The target is an HMA domain-containing protein from Lachnospiraceae, possibly a single domain of it.

Target sequence: MVSDSGDITFHKGDKLHIVIDGMMCGMCESHIKDAIRKAVPEAKDVTASHESGEAGFTMAEEENREVLIGKLHAAIDPLGYRIIGDIGVKH

Starting minibinder: SAEAEKERILRLARYPLESLYEEEASEEEAREMSRALVRYARKFARRNPDRRLRRRLRRRLREIIDELGREYGNSSLERVIREAFADFLRED

Modelled complex:
């Protein structure tokens, strides 16, 4: 998947794409979406699919790349799910 | 490592199983989730030839299922969950 360039900031309107190992049914999708909303309360268009193993959302405000990635890991990792690869912007 | 992946699988199992009780899932939802967890755990077991590691995984899963059954007291869901895990937990 395409990752953002060397930009240290996620920008308003960026559509973030997250690949997650361990989503197995609709309840897992709900748990992932709730975790994303907890980590990023302003997130728009939050999605999760266990069929594809992908989750995503749209940035409502800019935020530092490393800070945002850290918040997503902090909310998701304790549940036993695993974020695969880099979290990036989808064009 | 295999040990770290085992611990992750145990966390992954605990959270969805607890959610079945907290959300008062239907028996069909509980069966579907439990069967999916078993498939995931079997995949790990097939990749790991260490019998002691596999036995520890099974023991820990049994403990989780027992603990949640005692905590929530929902015998209908407990039965469905135990039925789905039964064959996997008896292996080795």
């Amino acid at each position: 998947m395409v990752s953002d360039s060397g930009d240290i900031t996620f920008h308003k309107g960026d559509k973030l794409h997250i690949v997650i190992d361990g989503m197995m049914c609709g309840m897992c999708e709900s748990h992932i979406k709730d975790a994303i909303r907890k980590a990023v309360p302003e997130a728009k268009d939050v999605t999760a699919s266990h069929e594809s193993g992908e989750a995503g959302f749209t940035m409502a405000e800019e935020e530092n790349r490393e800070v945002l990635i850290g918040k997503l890991h902090a909310a998701i990792d304790p549940l036993g799910y695993r974020i695969i690869g880099d979290i990036g912007v989808k064009h | 490592s295999a040990e770290a992946e085992k611990e992750r699988i145990l966390r992954l199992a605990r959270y969805p199983l607890e959610s079945l009780y907290e959300e008062e899932a239907s028996e069909e939802e509980a069966r579907e989730m439990s069967r999916a967890l078993v498939r995931y755990a079997r995949k790990f077991a097939r990749r790991n030839p260490d019998r002691r590691l596999r036995r520890r995984l099974r023991r820990r899963l049994r403990e989780i299922i027992d603990e949640l059954g005692r905590e929530y007291g929902n015998s209908s869901l407990e039965r469905v969950i135990r039925e789905a895990f039964a064959d996997f937990l008896r292996e080795d």

Every structure and effect described here comes from a computed model of the interface, and none has been measured.

## Variant 1: Glu29Asp

What happens when Glu29Asp shortens an acidic side chain in the binder's second helix?

Result: Predicted affinity is essentially unchanged. Neither residue makes a lasting contact with the target, and the charge is preserved. The starting design remains the parent, the best design so far.

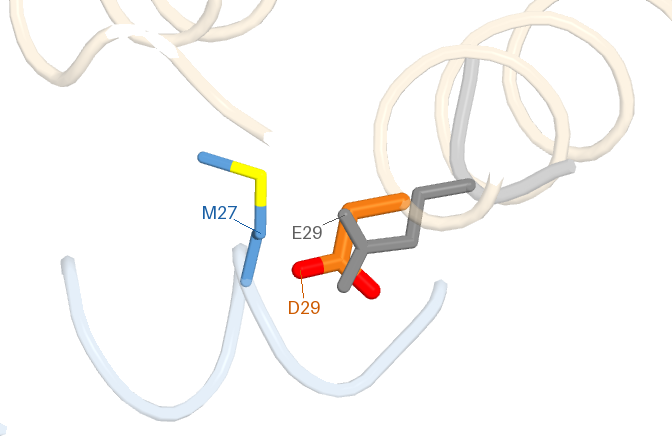
Glu29Asp near target Met27, with the old side chain gray, the new one orange and target residues blue. Each close-up shows one of several predicted models, with close polar atoms joined by dashes; a bond that most other predictions lack is treated as absent in the text.

## Variant 2: Glu67Asp

How does Glu67Asp fare in the third helix?

Result: The substitution is predicted to be tolerated, without benefit, so the parent stays. Both side chains lie away from the target.

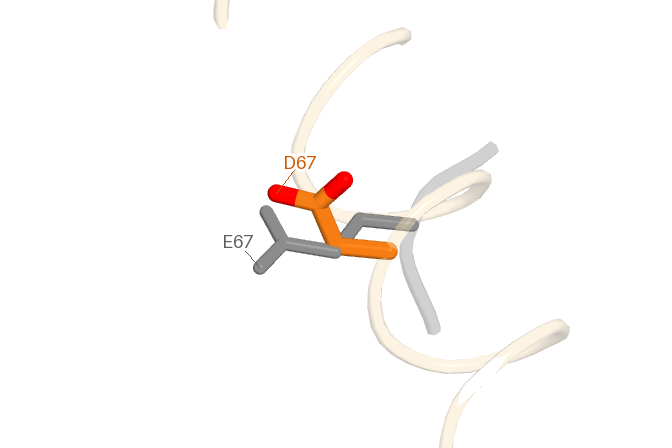
Glu67Asp, with no target residue close enough to draw.

## Variant 3: Glu5Phe + Arg11Tyr

What if Glu5Phe + Arg11Tyr makes two charged positions in the first helix aromatic?

Result: Predicted affinity decreases sharply, and the pair is dropped. Glu5 forms a salt bridge with target Arg82 in the parent, while Arg11 grazes target residues Asp77 to Gly80. The variant cannot be docked reliably, leaving each ring's role unknown.

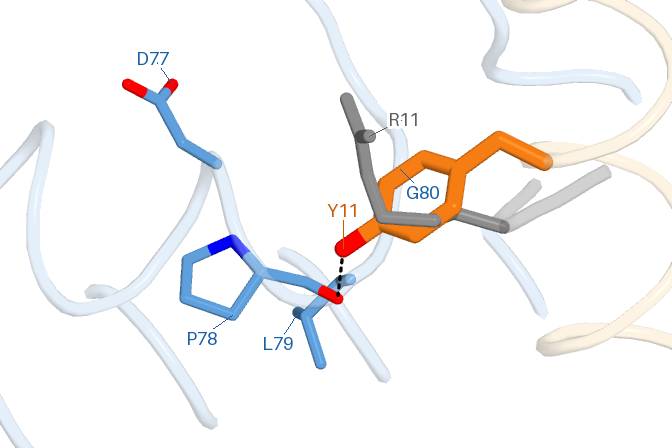
Arg11Tyr beside target Asp77, Pro78, Leu79 and Gly80.

## Variant 4: Ala36Leu

What does Ala36Leu do in the second helix?

Result: The calculation disfavors it, and alanine stays. Ala36 rests against target Met24. Leucine could offer more hydrophobic surface, but the complex becomes uncertain, suggesting too little room for it.

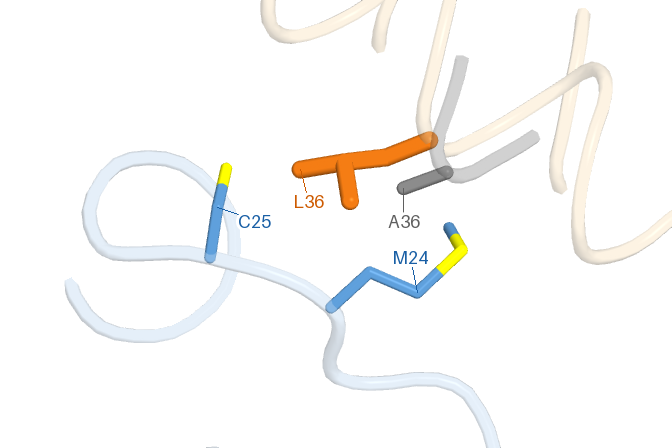
Ala36Leu beside target Met24 and Cys25.

## Variant 5: Glu5Leu + Tyr15Phe

How does the first helix respond to Glu5Leu + Tyr15Phe?

Result: Predicted affinity is lower, so the parent stands. The pair removes the charge that meets target Arg82 and the hydroxyl of Tyr15, which lies against target His31 and Leu79. No dependable binding mode emerges, and either substitution could be responsible.

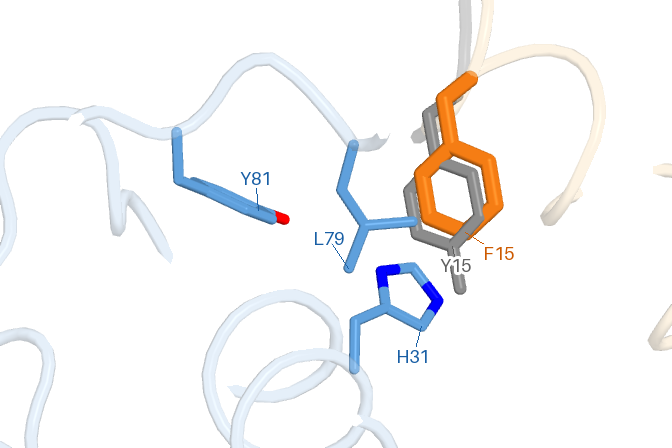
Tyr15Phe beside target His31, Leu79 and Tyr81.

## Variant 6: Leu12Ile

What follows when Leu12Ile moves a side-chain branch in the first helix?

Result: The change is predicted to be damaging and is discarded. Leu12 nestles among target Met24, Gly80 and Tyr81, whereas the isoleucine variant has no clear placement. Branching next to the backbone may fit this patch, or the helix, less well.

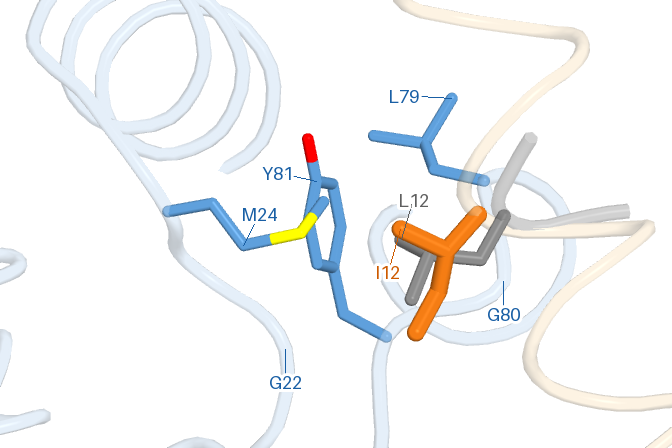
Leu12Ile with target Gly22, Met24, Leu79, Gly80 and Tyr81.

## Variant 7: Arg11Leu

What does Arg11Leu alone do in the first helix?

Result: Predicted affinity holds steady, and the parent is kept. Leucine settles against target Gly80, which arginine only brushes. An added hydrophobic contact need not bring a gain.

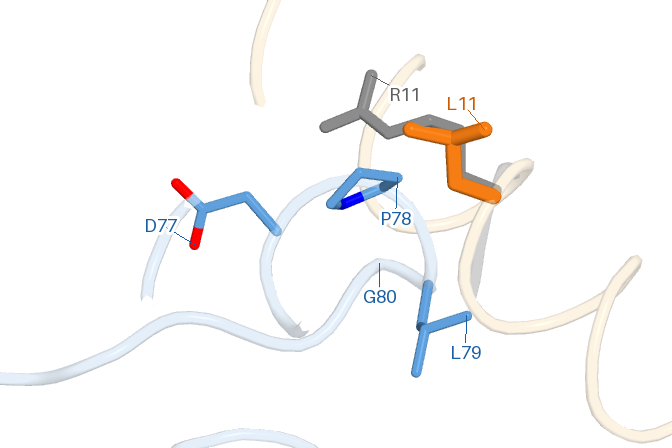
Arg11Leu beside target Asp77, Pro78, Leu79 and Gly80.

## Variant 8: Glu5Leu + Arg8Gln

What if Glu5Leu + Arg8Gln neutralizes two charges in the first helix?

Result: Predicted affinity decreases, and neither substitution is kept. Arg8 forms a salt bridge with target Asp21, hydrogen-bonds to the backbone of target Gly80, and lies against target Arg82 despite their like charges. Glutamine cannot make that bridge, but Glu5's bridge goes too, so the poorly defined complex has no single clear cause.

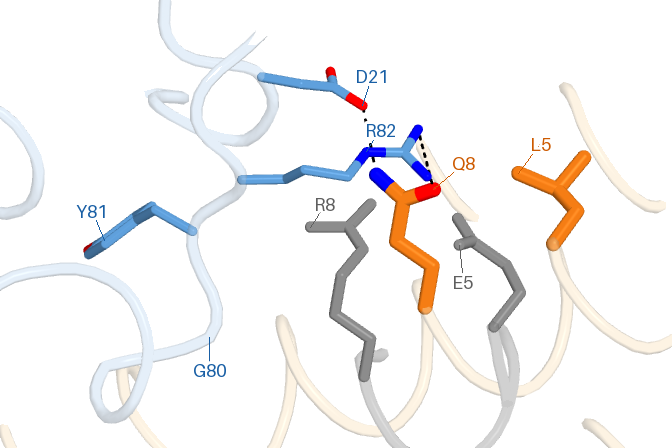
Glu5Leu + Arg8Gln with target Asp21, Gly80, Tyr81 and Arg82.

## Variant 9: Ala36His + Tyr40Arg

How does Ala36His + Tyr40Arg fare in the second helix?

Result: The pair is strongly disfavored by the calculation and set aside. Both original residues touch target Met24, and Tyr40 also hydrogen-bonds to target Asp21. Arginine could in principle pair with that aspartate, but no trustworthy arrangement appears.

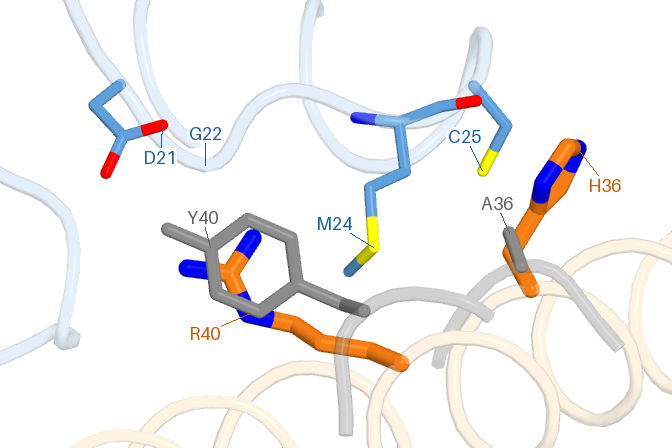
Ala36His + Tyr40Arg with target Asp21, Gly22, Met24 and Cys25.

## Variant 10: Arg8Asn + Glu23Pro

What comes of Arg8Asn + Glu23Pro, at opposite ends of the first helix?

Result: Predicted affinity is lower, and the parent stays. Asparagine lacks the reach and charge that Arg8 offers target Asp21. Proline may distort the helix where Glu23 meets target Met27. The model is too uncertain to separate these explanations.

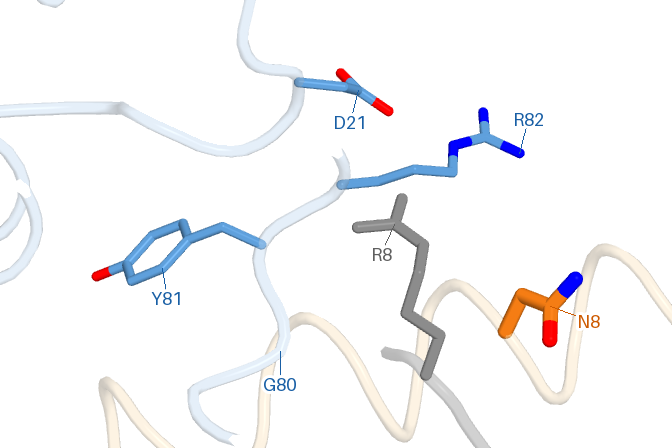
Arg8Asn with target Asp21, Gly80, Tyr81 and Arg82.

## Variant 11: Tyr40Phe

What happens when Tyr40Phe removes a hydroxyl from the second helix?

Result: Predicted affinity decreases, so tyrosine is retained. Phenylalanine keeps the ring but cannot hydrogen-bond to target Asp21, and the binder's position becomes doubtful. That bond probably helps anchor the helix.

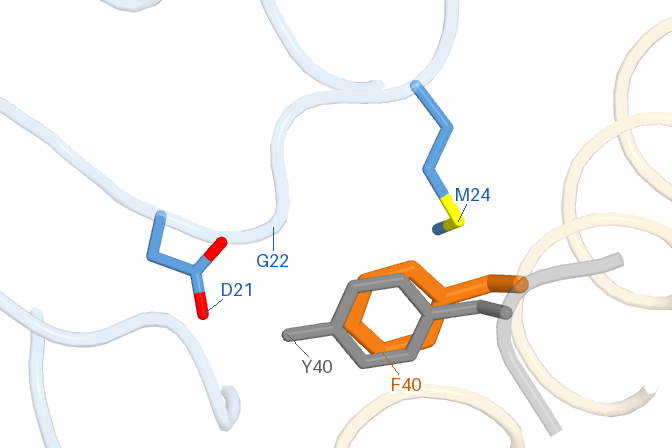
Tyr40Phe beside target Asp21, Gly22 and Met24.

## Variant 12: Arg8Ala

What is the effect of Arg8Ala alone in the first helix?

Result: It is predicted to be damaging and is not adopted. Alanine cannot reproduce arginine's bonds to target Asp21 and Gly80, and docking is again unreliable. This isolates Arg8, whose links appear to outweigh any repulsion from target Arg82.

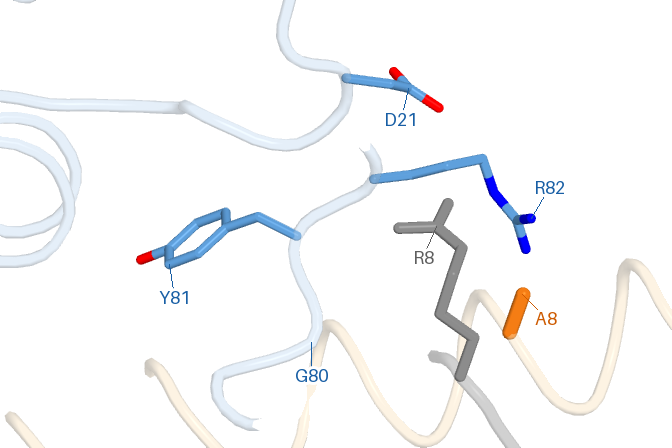
Arg8Ala with target Asp21, Gly80, Tyr81 and Arg82.

## Variant 13: Leu12Val

How does Leu12Val, a smaller hydrophobic residue in the first helix, fare?

Result: The calculation disfavors it, leaving leucine in place. The complex is unresolved, but valine shares isoleucine's early branching. Both outcomes suggest that leucine's shape matters beside target Gly80 and Tyr81.

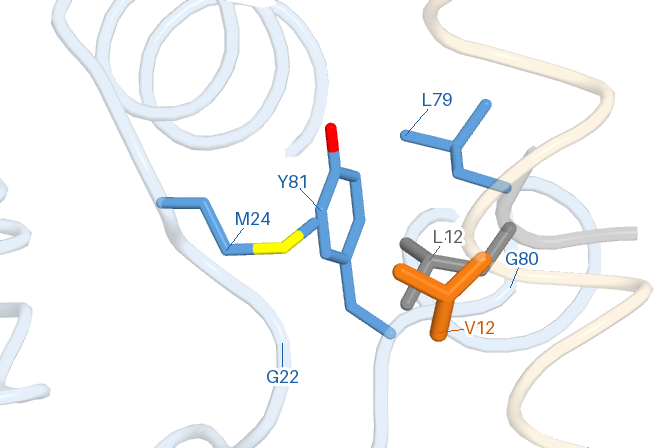
Leu12Val with target Gly22, Met24, Leu79, Gly80 and Tyr81.

## Variant 14: Pro16Ser

What does Pro16Ser do within the first helix?

Result: Predicted affinity increases greatly, and this variant becomes the parent. Both residues only skim target Tyr81, so direct contact does not explain the gain. Serine restores a backbone NH, which may let the helix sit better.

Elsewhere, Tyr40 presses closer to target Asp21, while Leu12 and Leu37 lose contact with target Met24. Glu5's salt bridge to target Arg82 also disappears, so it seems dispensable here.

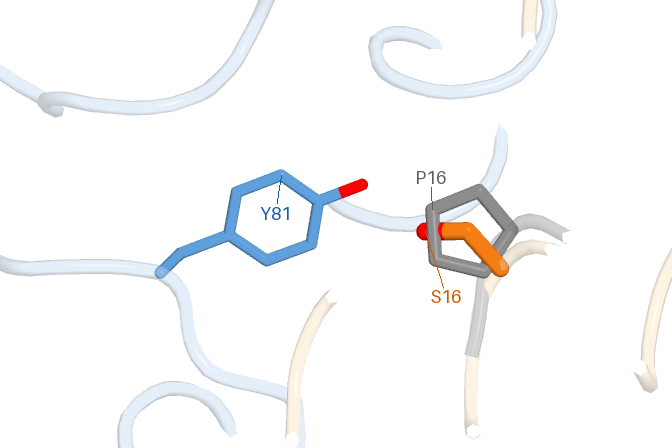
Pro16Ser beside target Tyr81.

## Variant 15: Glu32Ser

What follows from Glu32Ser in the new parent's second helix?

Result: Predicted affinity is lower, and Glu32 stays. Either residue makes only glancing contact with target Cys25, and binder Leu37 regains target Met24. These contacts do not account for the decline.

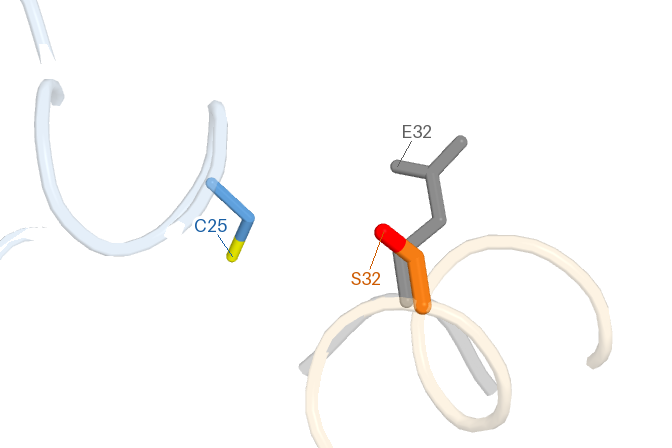
Glu32Ser beside target Cys25.

## Variant 16: Ala25Phe + Tyr40Lys

What if Ala25Phe + Tyr40Lys alters both the loop after the first helix and the second helix?

Result: The pair is predicted to be severely damaging and is dropped. Phe25 gains contact with target Met27, and Lys40 forms a salt bridge with target Asp21. However, tyrosine's contacts with target Gly22 and Met24 vanish, Arg8 loses its bonds to target Asp21 and Gly80, and Met33 leaves target Cys25. Lysine may compete with Arg8, though Phe25 could also contribute.

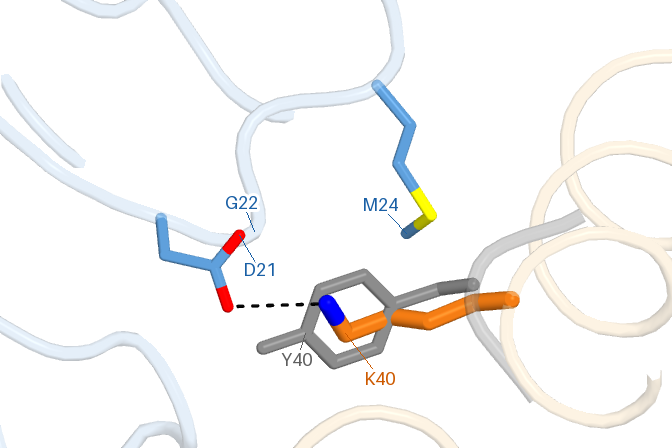
Tyr40Lys beside target Asp21, Gly22 and Met24.

## Variant 17: Arg11Leu + Arg39Ile

How does Arg11Leu + Arg39Ile, spanning the first two helices, fare?

Result: Predicted affinity is about the same, so the parent stands. Leu11 lies along target Pro78, Leu79 and Gly80, while Ile39 gives up arginine's faint contact with target Met24. Neither arginine appears essential.

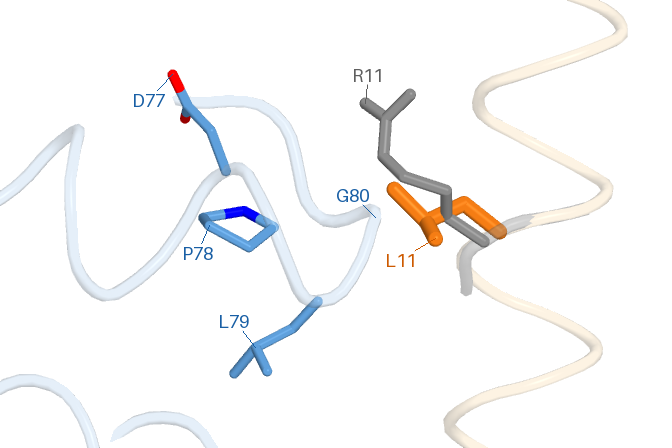
Arg11Leu beside target Asp77, Pro78, Leu79 and Gly80.

## Variant 18: Ala36His + Tyr40Arg

What does Ala36His + Tyr40Arg do with Ser16 now present?

Result: Predicted affinity is again far lower, and the pair is discarded. His36 hydrogen-bonds to the backbone of target Met24, and Arg40 forms a salt bridge with target Asp21. These additions apparently cannot offset losing the tyrosine ring, adding bulk at position 36, or both.

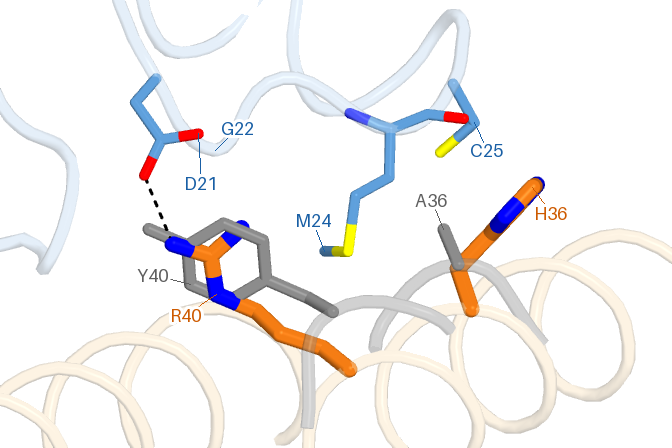
Ala36His + Tyr40Arg with target Asp21, Gly22, Met24 and Cys25.

## Variant 19: Ala36Gly + Gly69Ala

What happens when Ala36Gly + Gly69Ala removes a methyl group from the second helix and adds one to the third?

Result: The pair is predicted to be advantageous and is carried forward. Gly36 has only slight contact with target Met24, while binder Ala25 now meets target Met27. Position 69 stays clear of the target. Glycine may permit a closer approach and alanine may stabilize the third helix, but neither is tested alone.

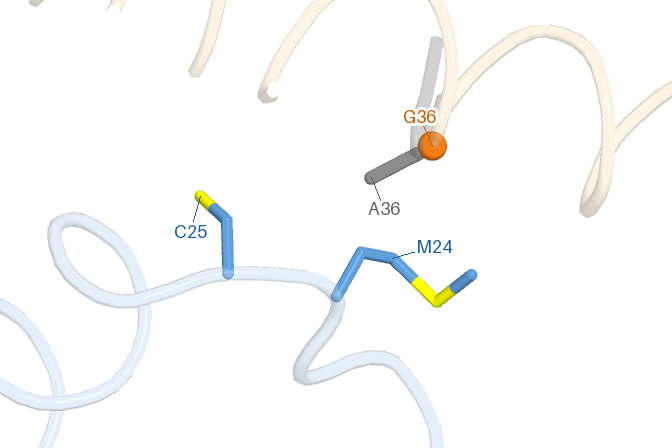
Ala36Gly beside target Met24 and Cys25.

## The resulting design

The best design carries Pro16Ser + Ala36Gly + Gly69Ala. Its predicted affinity is far higher than the starting design's, and its interface is confidently modelled.

Final sequence: SAEAEKERILRLARYSLESLYEEEASEEEAREMSRGLVRYARKFARRNPDRRLRRRLRRRLREIIDELAREYGNSSLERVIREAFADFLRED

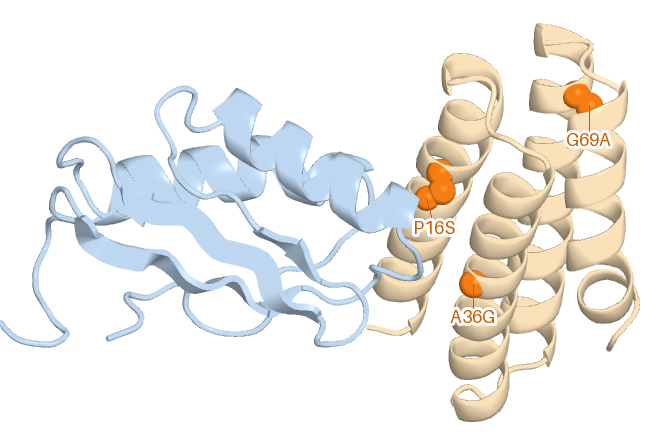
The final complex, with the target pale blue, the binder pale orange and side chains that differ from the start as orange spheres.

## What this target wants

The predictions favor arginine at binder position 8, linking target Asp21 and the Gly80 backbone, and tyrosine at 40, offering a hydroxyl to target Asp21 and a ring beside target Gly22. They favor leucine at 12 against target Gly80 and Tyr81, serine over proline at 16, and glutamate over serine at 32. A very small residue seems to suit position 36.

Other contacts in the final model are less well tested. Binder Tyr15 meets target His31, Leu79 and Tyr81, and Met33 covers target Cys25 and Cys28. Binder Leu20, Glu23, Ala25 and Glu29 surround target Met27, with Glu23 also hydrogen-bonding to target His31.

The calculations argue against removing Arg8 or the Tyr40 hydroxyl, and against isoleucine or valine at 12. Bulk at 36 is also disfavored, as is every tested pair that places a positive charge at 40. New contacts alone do not ensure higher predicted affinity, and the largest gain comes from a helix position that hardly meets the target.